Scientist: The target is a VRR-NUC domain-containing protein from Burkholderia. Its sequence is: MTKRRAPSVPLEHDEQVAFIKWVRLQYPDLLVWANANGGKRAKRTAILLKLEGVLAGVLDMTVARARGIYHGMYIEMKRRKGGSVSDEQKSMIAALRKEGYHCVVAKGWEEAAQRLREYMELGEPIYGKADIQTV

The binder is a nanobody, starting as: EVQLVESGGGLVQPGGSLRLSCTTSTSSLRIDGTGWYRQAPGKQRELVASILSDGRTGYADSMKGRFTISRDNARNTVFLEMNNLTTEDTAVYYCNAPVELYDADERQYWGQGTQVTVSS

The predicted pose of the binder on its target:
Amino acid sequence: MTKRRAPSVPLEHDEQVAFIKWVRLQYPDLLVWANANGGKRAKRTAILLKLEGVLAGVLDMTVARARGIYHGMYIEMKRRKGGSVSDEQKSMIAALRKEGYHCVVAKGWEEAAQRLREYMELGEPIYGKADIQTV
Amino acid sequence: EVQLVESGGGLVQPGGSLRLSCTTSTSSLRIDGTGWYRQAPGKQRELVASILSDGRTGYADSMKGRFTISRDNARNTVFLEMNNLTTEDTAVYYCNAPVELYDADERQYWGQGTQVTVSS
Repeated sequence: MTKRRAPSVPLEHDEQVAFIKWVRLQYPDLLVWANANGGKRAKRTAILLKLEGVLAGVLDMTVARARGIYHGMYIEMKRRKGGSVSDEQKSMIAALRKEGYHCVVAKGWEEAAQRLREYMELGEPIYGKADIQTV
Repeated sequence: EVQLVESGGGLVQPGGSLRLSCTTSTSSLRIDGTGWYRQAPGKQRELVASILSDGRTGYADSMKGRFTISRDNARNTVFLEMNNLTTEDTAVYYCNAPVELYDADERQYWGQGTQVTVSS
């Protein structure tokens, strides 16, 4: 009788890849992209990255679709176990919500997919329609 | 535990009025948007009106001039005043609000809905 292998916890990278693949299949016309944080030059100083406009705590992905009261959605991807939200991420989330963005923290791609479906079901946006009365 | 409870639905004649209420179960709920949605038979759920914590309101085009959203912070209640109702307004009406969770996550909460029926 062979021993069963313990299930591995997928890496955050693997979860994000799975989520993006799922998004492309489920919502082929939806613009979703990964936010590049810190860039490709790992030896750069924090000062140089800040001068280039890198901000600590930017969430992993952007959804460029207004729904309901929101201008768009940001998704932070975490592993199913062991992931945590940094203080920089908490500050960024608070700032984005104040600007009218929906921000979620998803543990794994299936949770991210569920949250995106819920967001898409919020209906047509009321911002950007003719709510402002012309004078 | 967060719970949204709608009330005020019922049967009304065309041209009539109703006032819907949405009450939250927790006084500590501070959110940047409470919305009223509706779902008519065979149709997708649609946003009707919303009110933000700073008092800004928004309305779907088809509801402008007939519906008014307001709130009473002392009672943790959001209202939808519906006037000059027609049979096309027949639907289940839901309130929705986002709630920030302890892990910095945000979830959308929905009430069970209240039926509004407009018929002669």

Where does it sit?

Colleague: Numbering sequentially along each chain, the site includes the target's loop around I69 and Y70, strand residues H102 to V105, and helical residues R97, R115 and L122. The binder's CDR3 loop makes most of the starting contacts. All structures and binding effects here are computed, not measured, and may be mistaken.

Scientist: How would L to K at position 52 change the binder's engagement with the target?

Colleague: Predicted engagement is about the same, so the start remains the running best. This CDR2 residue merely trades a faint contact with target I69 for one with target Y127.

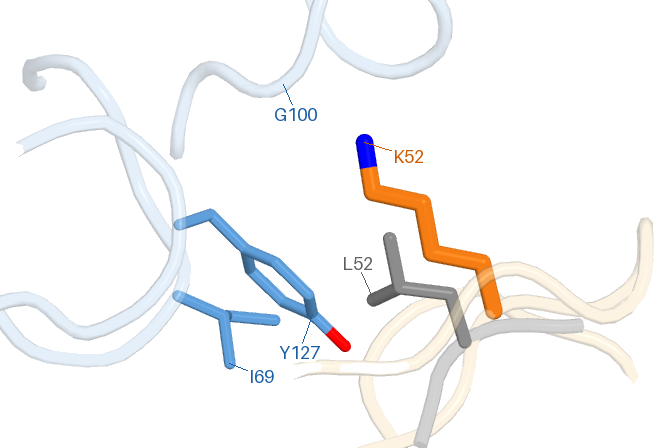
L to K at position 52, with the old side chain gray, the new one orange, and target I69, G100 and Y127 blue. Only one of the repeated predictions is pictured each time, with dashes for its possible hydrogen bonds; some don't hold up in repeat predictions, and the text doesn't count them.

Scientist: How does Q to N at position 108, in CDR3, look for binding?

Colleague: Very promising: predicted binding improves greatly, making this mutant the running best. The shorter amide keeps the hydrogen bond to target Y70 and rests against that ring instead of target L122, perhaps a closer fit. Binder D103 also gains a hydrogen bond to target V85's backbone, although binder E100 loses its salt bridge to target R97.

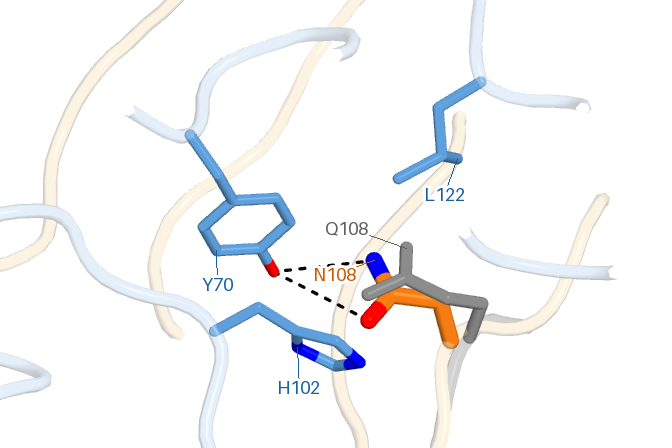
Q to N at position 108, beside target Y70, H102 and L122.

Scientist: How would D to K at position 103, with R to M at position 107, change the interaction?

Colleague: It would be expected to weaken sharply. Binder D103 bonds to target V85, and binder R107 pairs with target E118. The mutant cannot be placed reliably, so its contacts are unknown and neither mutation can be singled out.

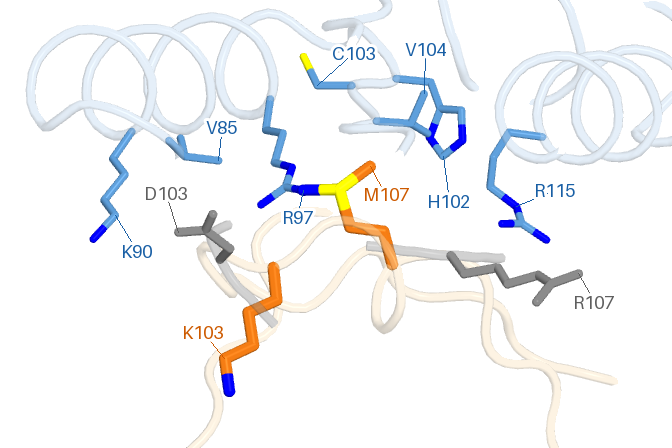
D to K at position 103 and R to M at position 107, with target V85, R97 and R115.

Scientist: True or false: with A to G at position 104 and D to Q at position 105, the mutant binds less tightly than the running best.

Colleague: True, far less tightly in the prediction. Binder G104 lacks alanine's backbone hydrogen bond to target R97. Binder Q105 still bonds to target V105 but, being neutral, forfeits the salt bridge to target R115.

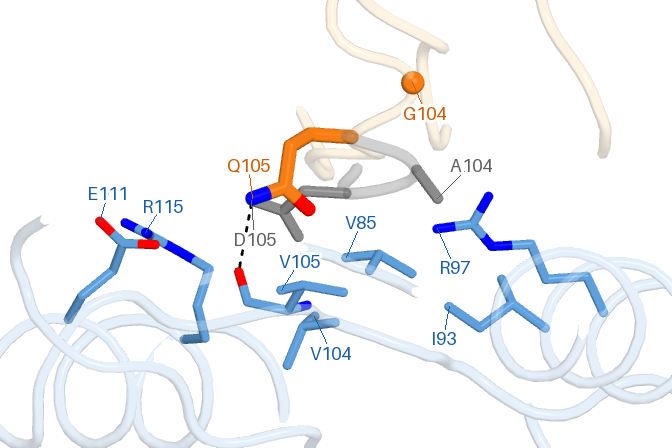
A to G at position 104 and D to Q at position 105, with target R97, V105 and R115.

Scientist: How would T to F at position 34, plus D to F at position 103, change engagement?

Colleague: Predicted engagement weakens greatly. In CDR1, binder F34 finds no stable partner where threonine grazed target I69. Binder F103 only brushes target V85, its ring unable to replace aspartate's hydrogen bond, and binder D105 lets go of target V105.

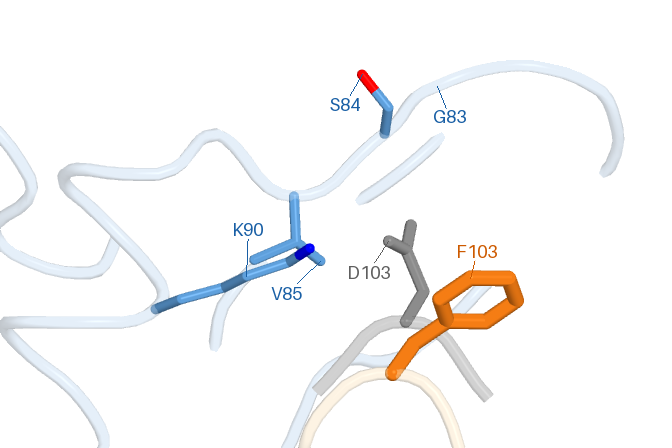
D to F at position 103, near target S84 and V85.

Scientist: How does N to S at position 108 look?

Colleague: Poor; predicted binding deteriorates. Serine loses both the hydrogen bond and the packing with target Y70, probably because it is too short.

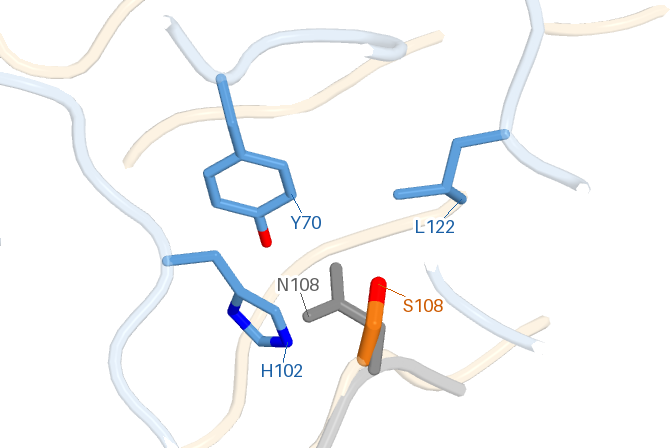
N to S at position 108, beside target Y70, H102 and L122.

Scientist: How would A to Y at position 104, with R to Y at position 107, change the interaction?

Colleague: It would weaken it greatly, by prediction. Binder Y104 adds packing against target K90, but binder Y107 loses the salt bridge to target E118, and binder D103 leaves target V85. The new packing apparently cannot compensate.

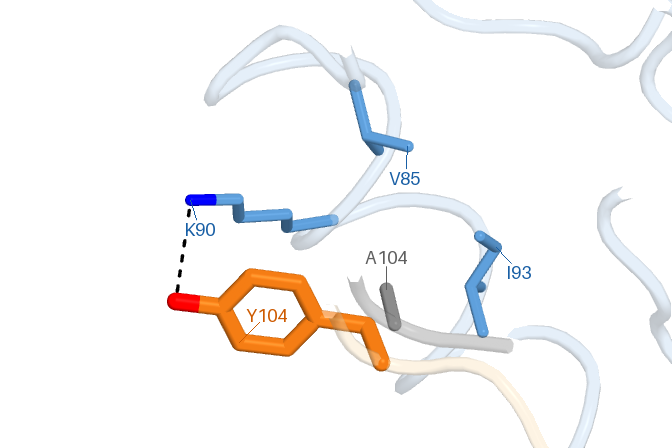
A to Y at position 104, near target V85, K90 and I93.

Scientist: True or false: P to W at position 98 loosens binding.

Colleague: True, predicted binding is far weaker. This CDR3 proline only grazes target Y70. Tryptophan may be too bulky here, but there is no dependable model of the bound mutant to show it.

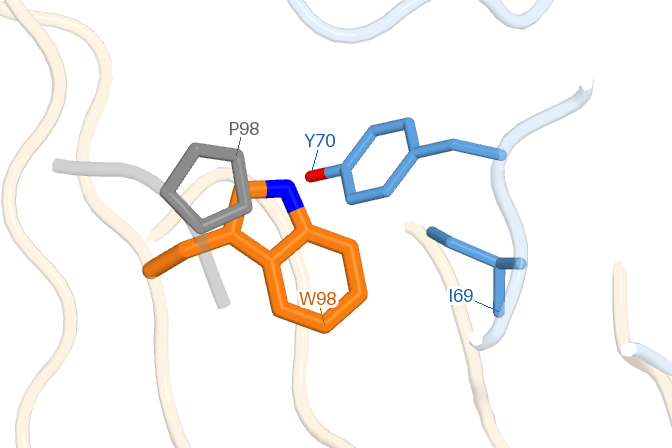
P to W at position 98, with target I69 and Y70.

Scientist: What would R to D at position 56, plus D to E at position 105, do to engagement?

Colleague: Modelled engagement drops steeply. In CDR2, binder D56 loses arginine's light contacts with target K98 and E99. Binder E105 keeps its charge yet loses the bonds to target V105 and R115, while staying near the like-charged target E111. Side-chain length may matter, though this pair cannot isolate it.

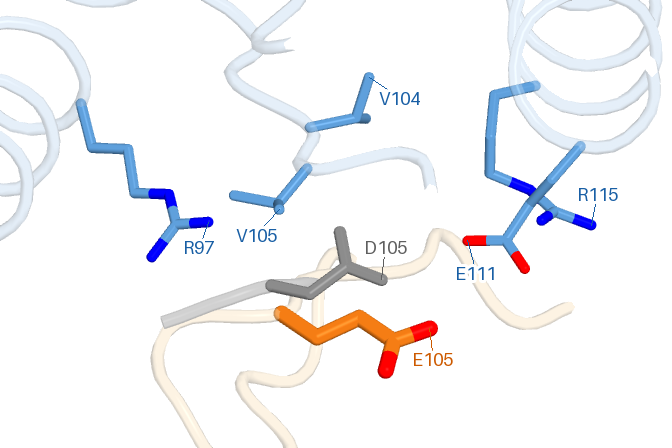
D to E at position 105, among target V105, E111 and R115.

Scientist: How would D to Q at position 105 alone change the interaction?

Colleague: It is predicted to weaken it greatly. Glutamine loses the salt bridge to target R115 and, this time, the hydrogen bond to target V105's backbone. Aspartate seems to supply both the charge and the reach this spot needs.

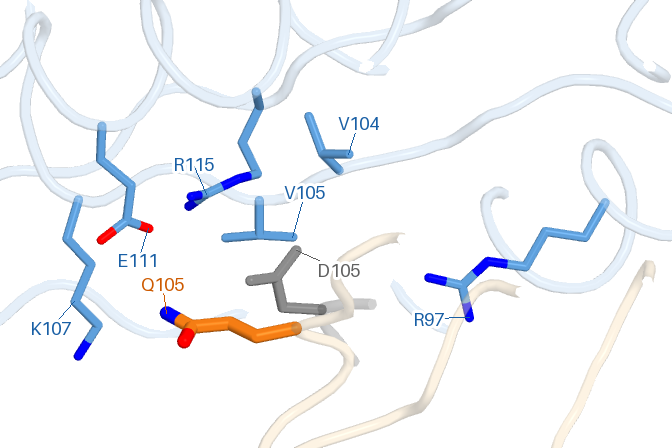
D to Q at position 105, among target V105, E111 and R115.

Scientist: How does L to K at position 52 look now that the binder carries N108?

Colleague: Unremarkable, with predicted binding about unchanged, so leucine stays. It now lies against target I69, whereas lysine only skims target I69 and H71, suggesting that this packing contributes little.

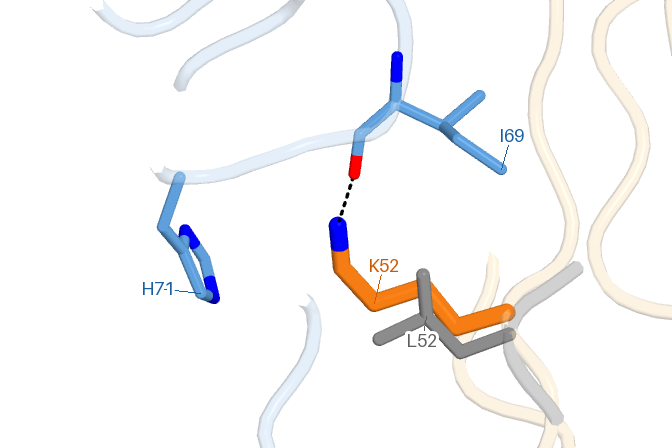
L to K at position 52, beside target I69 and H71.

Scientist: True or false: with G to D at position 58 and P to G at position 98, the mutant binds less tightly than the running best.

Colleague: False; it is predicted to bind more tightly and becomes the running best. Binder D58 packs against target I126, which glycine hardly reached, while binder G98 grazes target Y70 as proline did. CDR2 also gains contacts with target R97, K98 and G100, though binder D103 loses its hydrogen bond to target V85. Either mutation, or both, could be responsible.

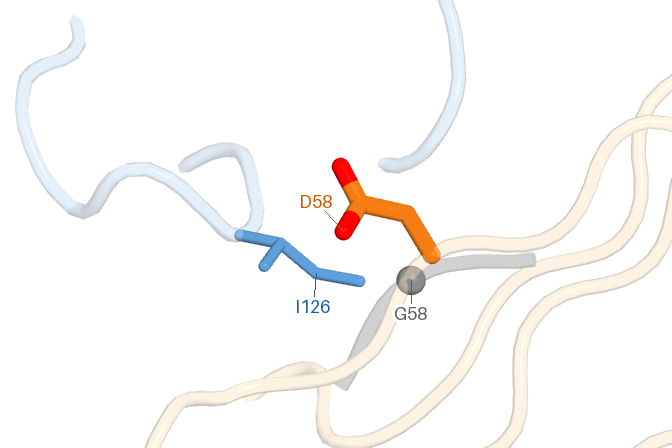
G to D at position 58, beside target I126.

Scientist: How would R to H at position 107 change engagement?

Colleague: It weakens predicted engagement. Histidine still leans on target R115 but loses the salt bridge to target E118, plausibly because it is shorter and mostly uncharged.

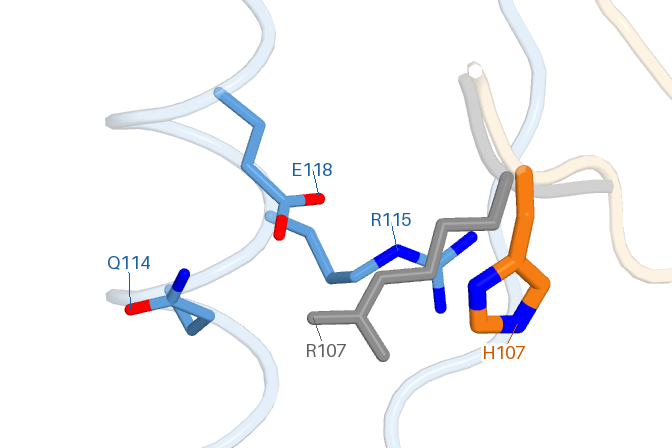
R to H at position 107, near target Q114, R115 and E118.

Scientist: How does G to L at position 98 look?

Colleague: Very poor; predicted binding falls sharply. Leucine, like glycine, hardly meets the target, but binder Y37 loses its hydrogen bond to target L122, and binder S50 and L52 leave target I69. Bulk here may shift how the binder sits.

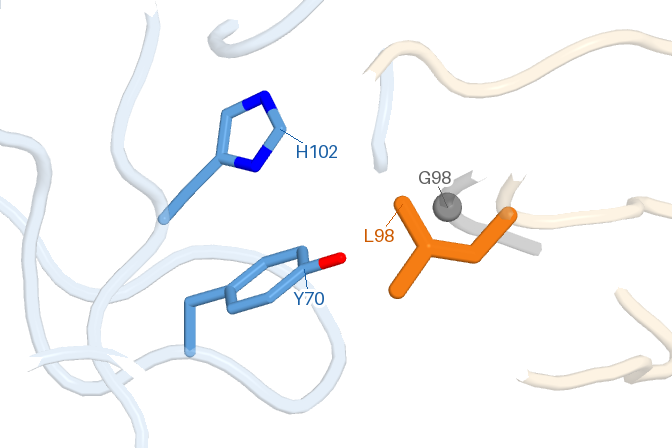
G to L at position 98, near target Y70 and H102.

Scientist: How would G to L at position 35, in CDR1, change the interaction?

Colleague: Little change is predicted, so glycine stays. Leucine adds packing against target G68 and I69, but binder L47 and S50 lose theirs on that isoleucine, perhaps an even trade.

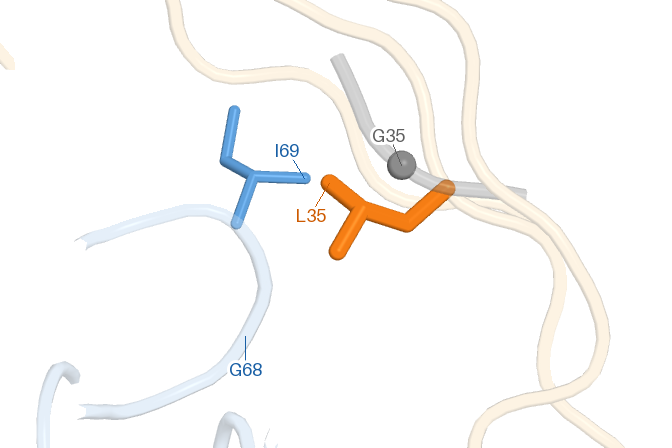
G to L at position 35, beside target G68 and I69.

Scientist: True or false: G to V at position 33, also in CDR1, loosens binding.

Colleague: True, by a wide predicted margin. Valine presses on target I69 and Y70, which glycine only brushed, but binder Y37 and L52 lose their packing. The branched side chain may push them away from the target.

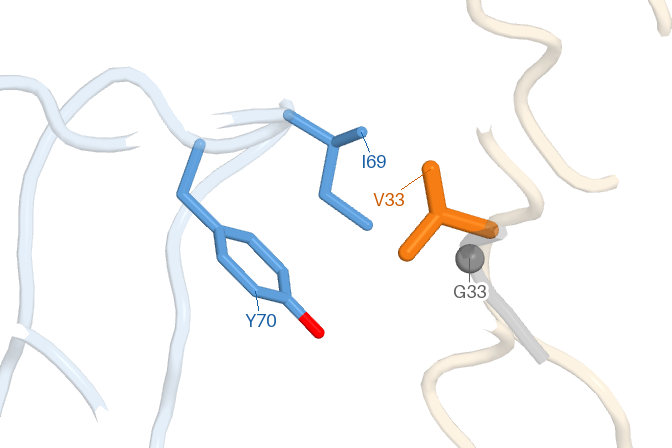
G to V at position 33, beside target I69 and Y70.

Scientist: How would I to T at position 51, with S to K at position 53, change engagement?

Colleague: Predicted engagement is about level, so neither CDR2 mutation is kept. Binder T51 grazes target I69 as isoleucine did, while binder K53 loses serine's contact with target R97. Neighbouring packing also goes, so the contacts don't explain the tolerance.

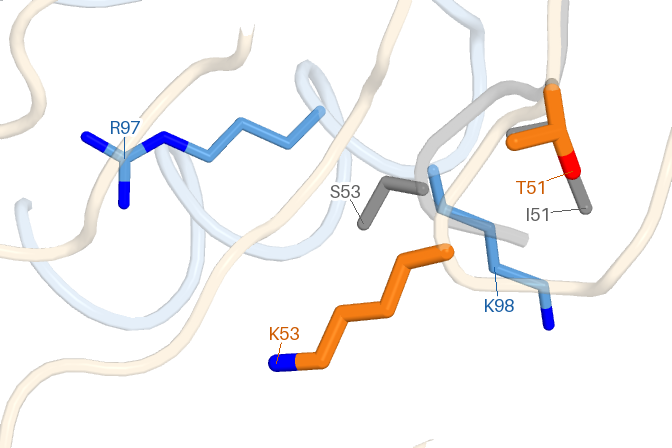
I to T at position 51 and S to K at position 53, with target R97 and K98.

Scientist: Which design is best overall?

Colleague: The one carrying Q to N at position 108, G to D at position 58 and P to G at position 98. It is predicted to bind far better than the start, with a confidently modelled interface. Its sequence is: EVQLVESGGGLVQPGGSLRLSCTTSTSSLRIDGTGWYRQAPGKQRELVASILSDGRTDYADSMKGRFTISRDNARNTVFLEMNNLTTEDTAVYYCNAGVELYDADERNYWGQGTQVTVSS

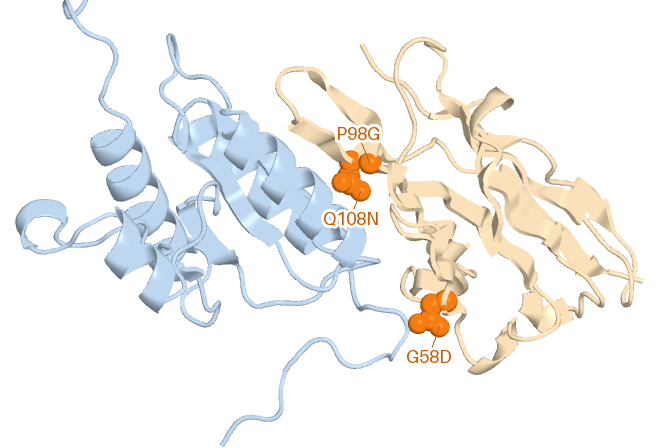
The final complex, with the target pale blue, the binder pale orange, and side chains that differ from the start as orange spheres.

Scientist: What does this target want from a binder?

Colleague: The predictions favor a polar CDR3 with closely matched side-chain lengths: binder D105 for target V105 and R115, binder R107 for target E118, and binder N108 for target Y70. Binder A104 and E106 hold target R97, and binder D103 meets target V85, though no single mutation tests these three.

Around them, the binder's framework aromatics Y37 and W110 cover target L122, while binder L47 and CDR2 cover target I69 and I126. Binder D58 and G98 are favored as a pair, and binder positions 35 and 51 to 53 tolerate the mutations tried.

The predictions disfavor bulky residues at binder positions 33 and 98, removing the charge at 105 or 107, and shrinking 108 to serine. Extra packing seems to offer little when it displaces existing contacts.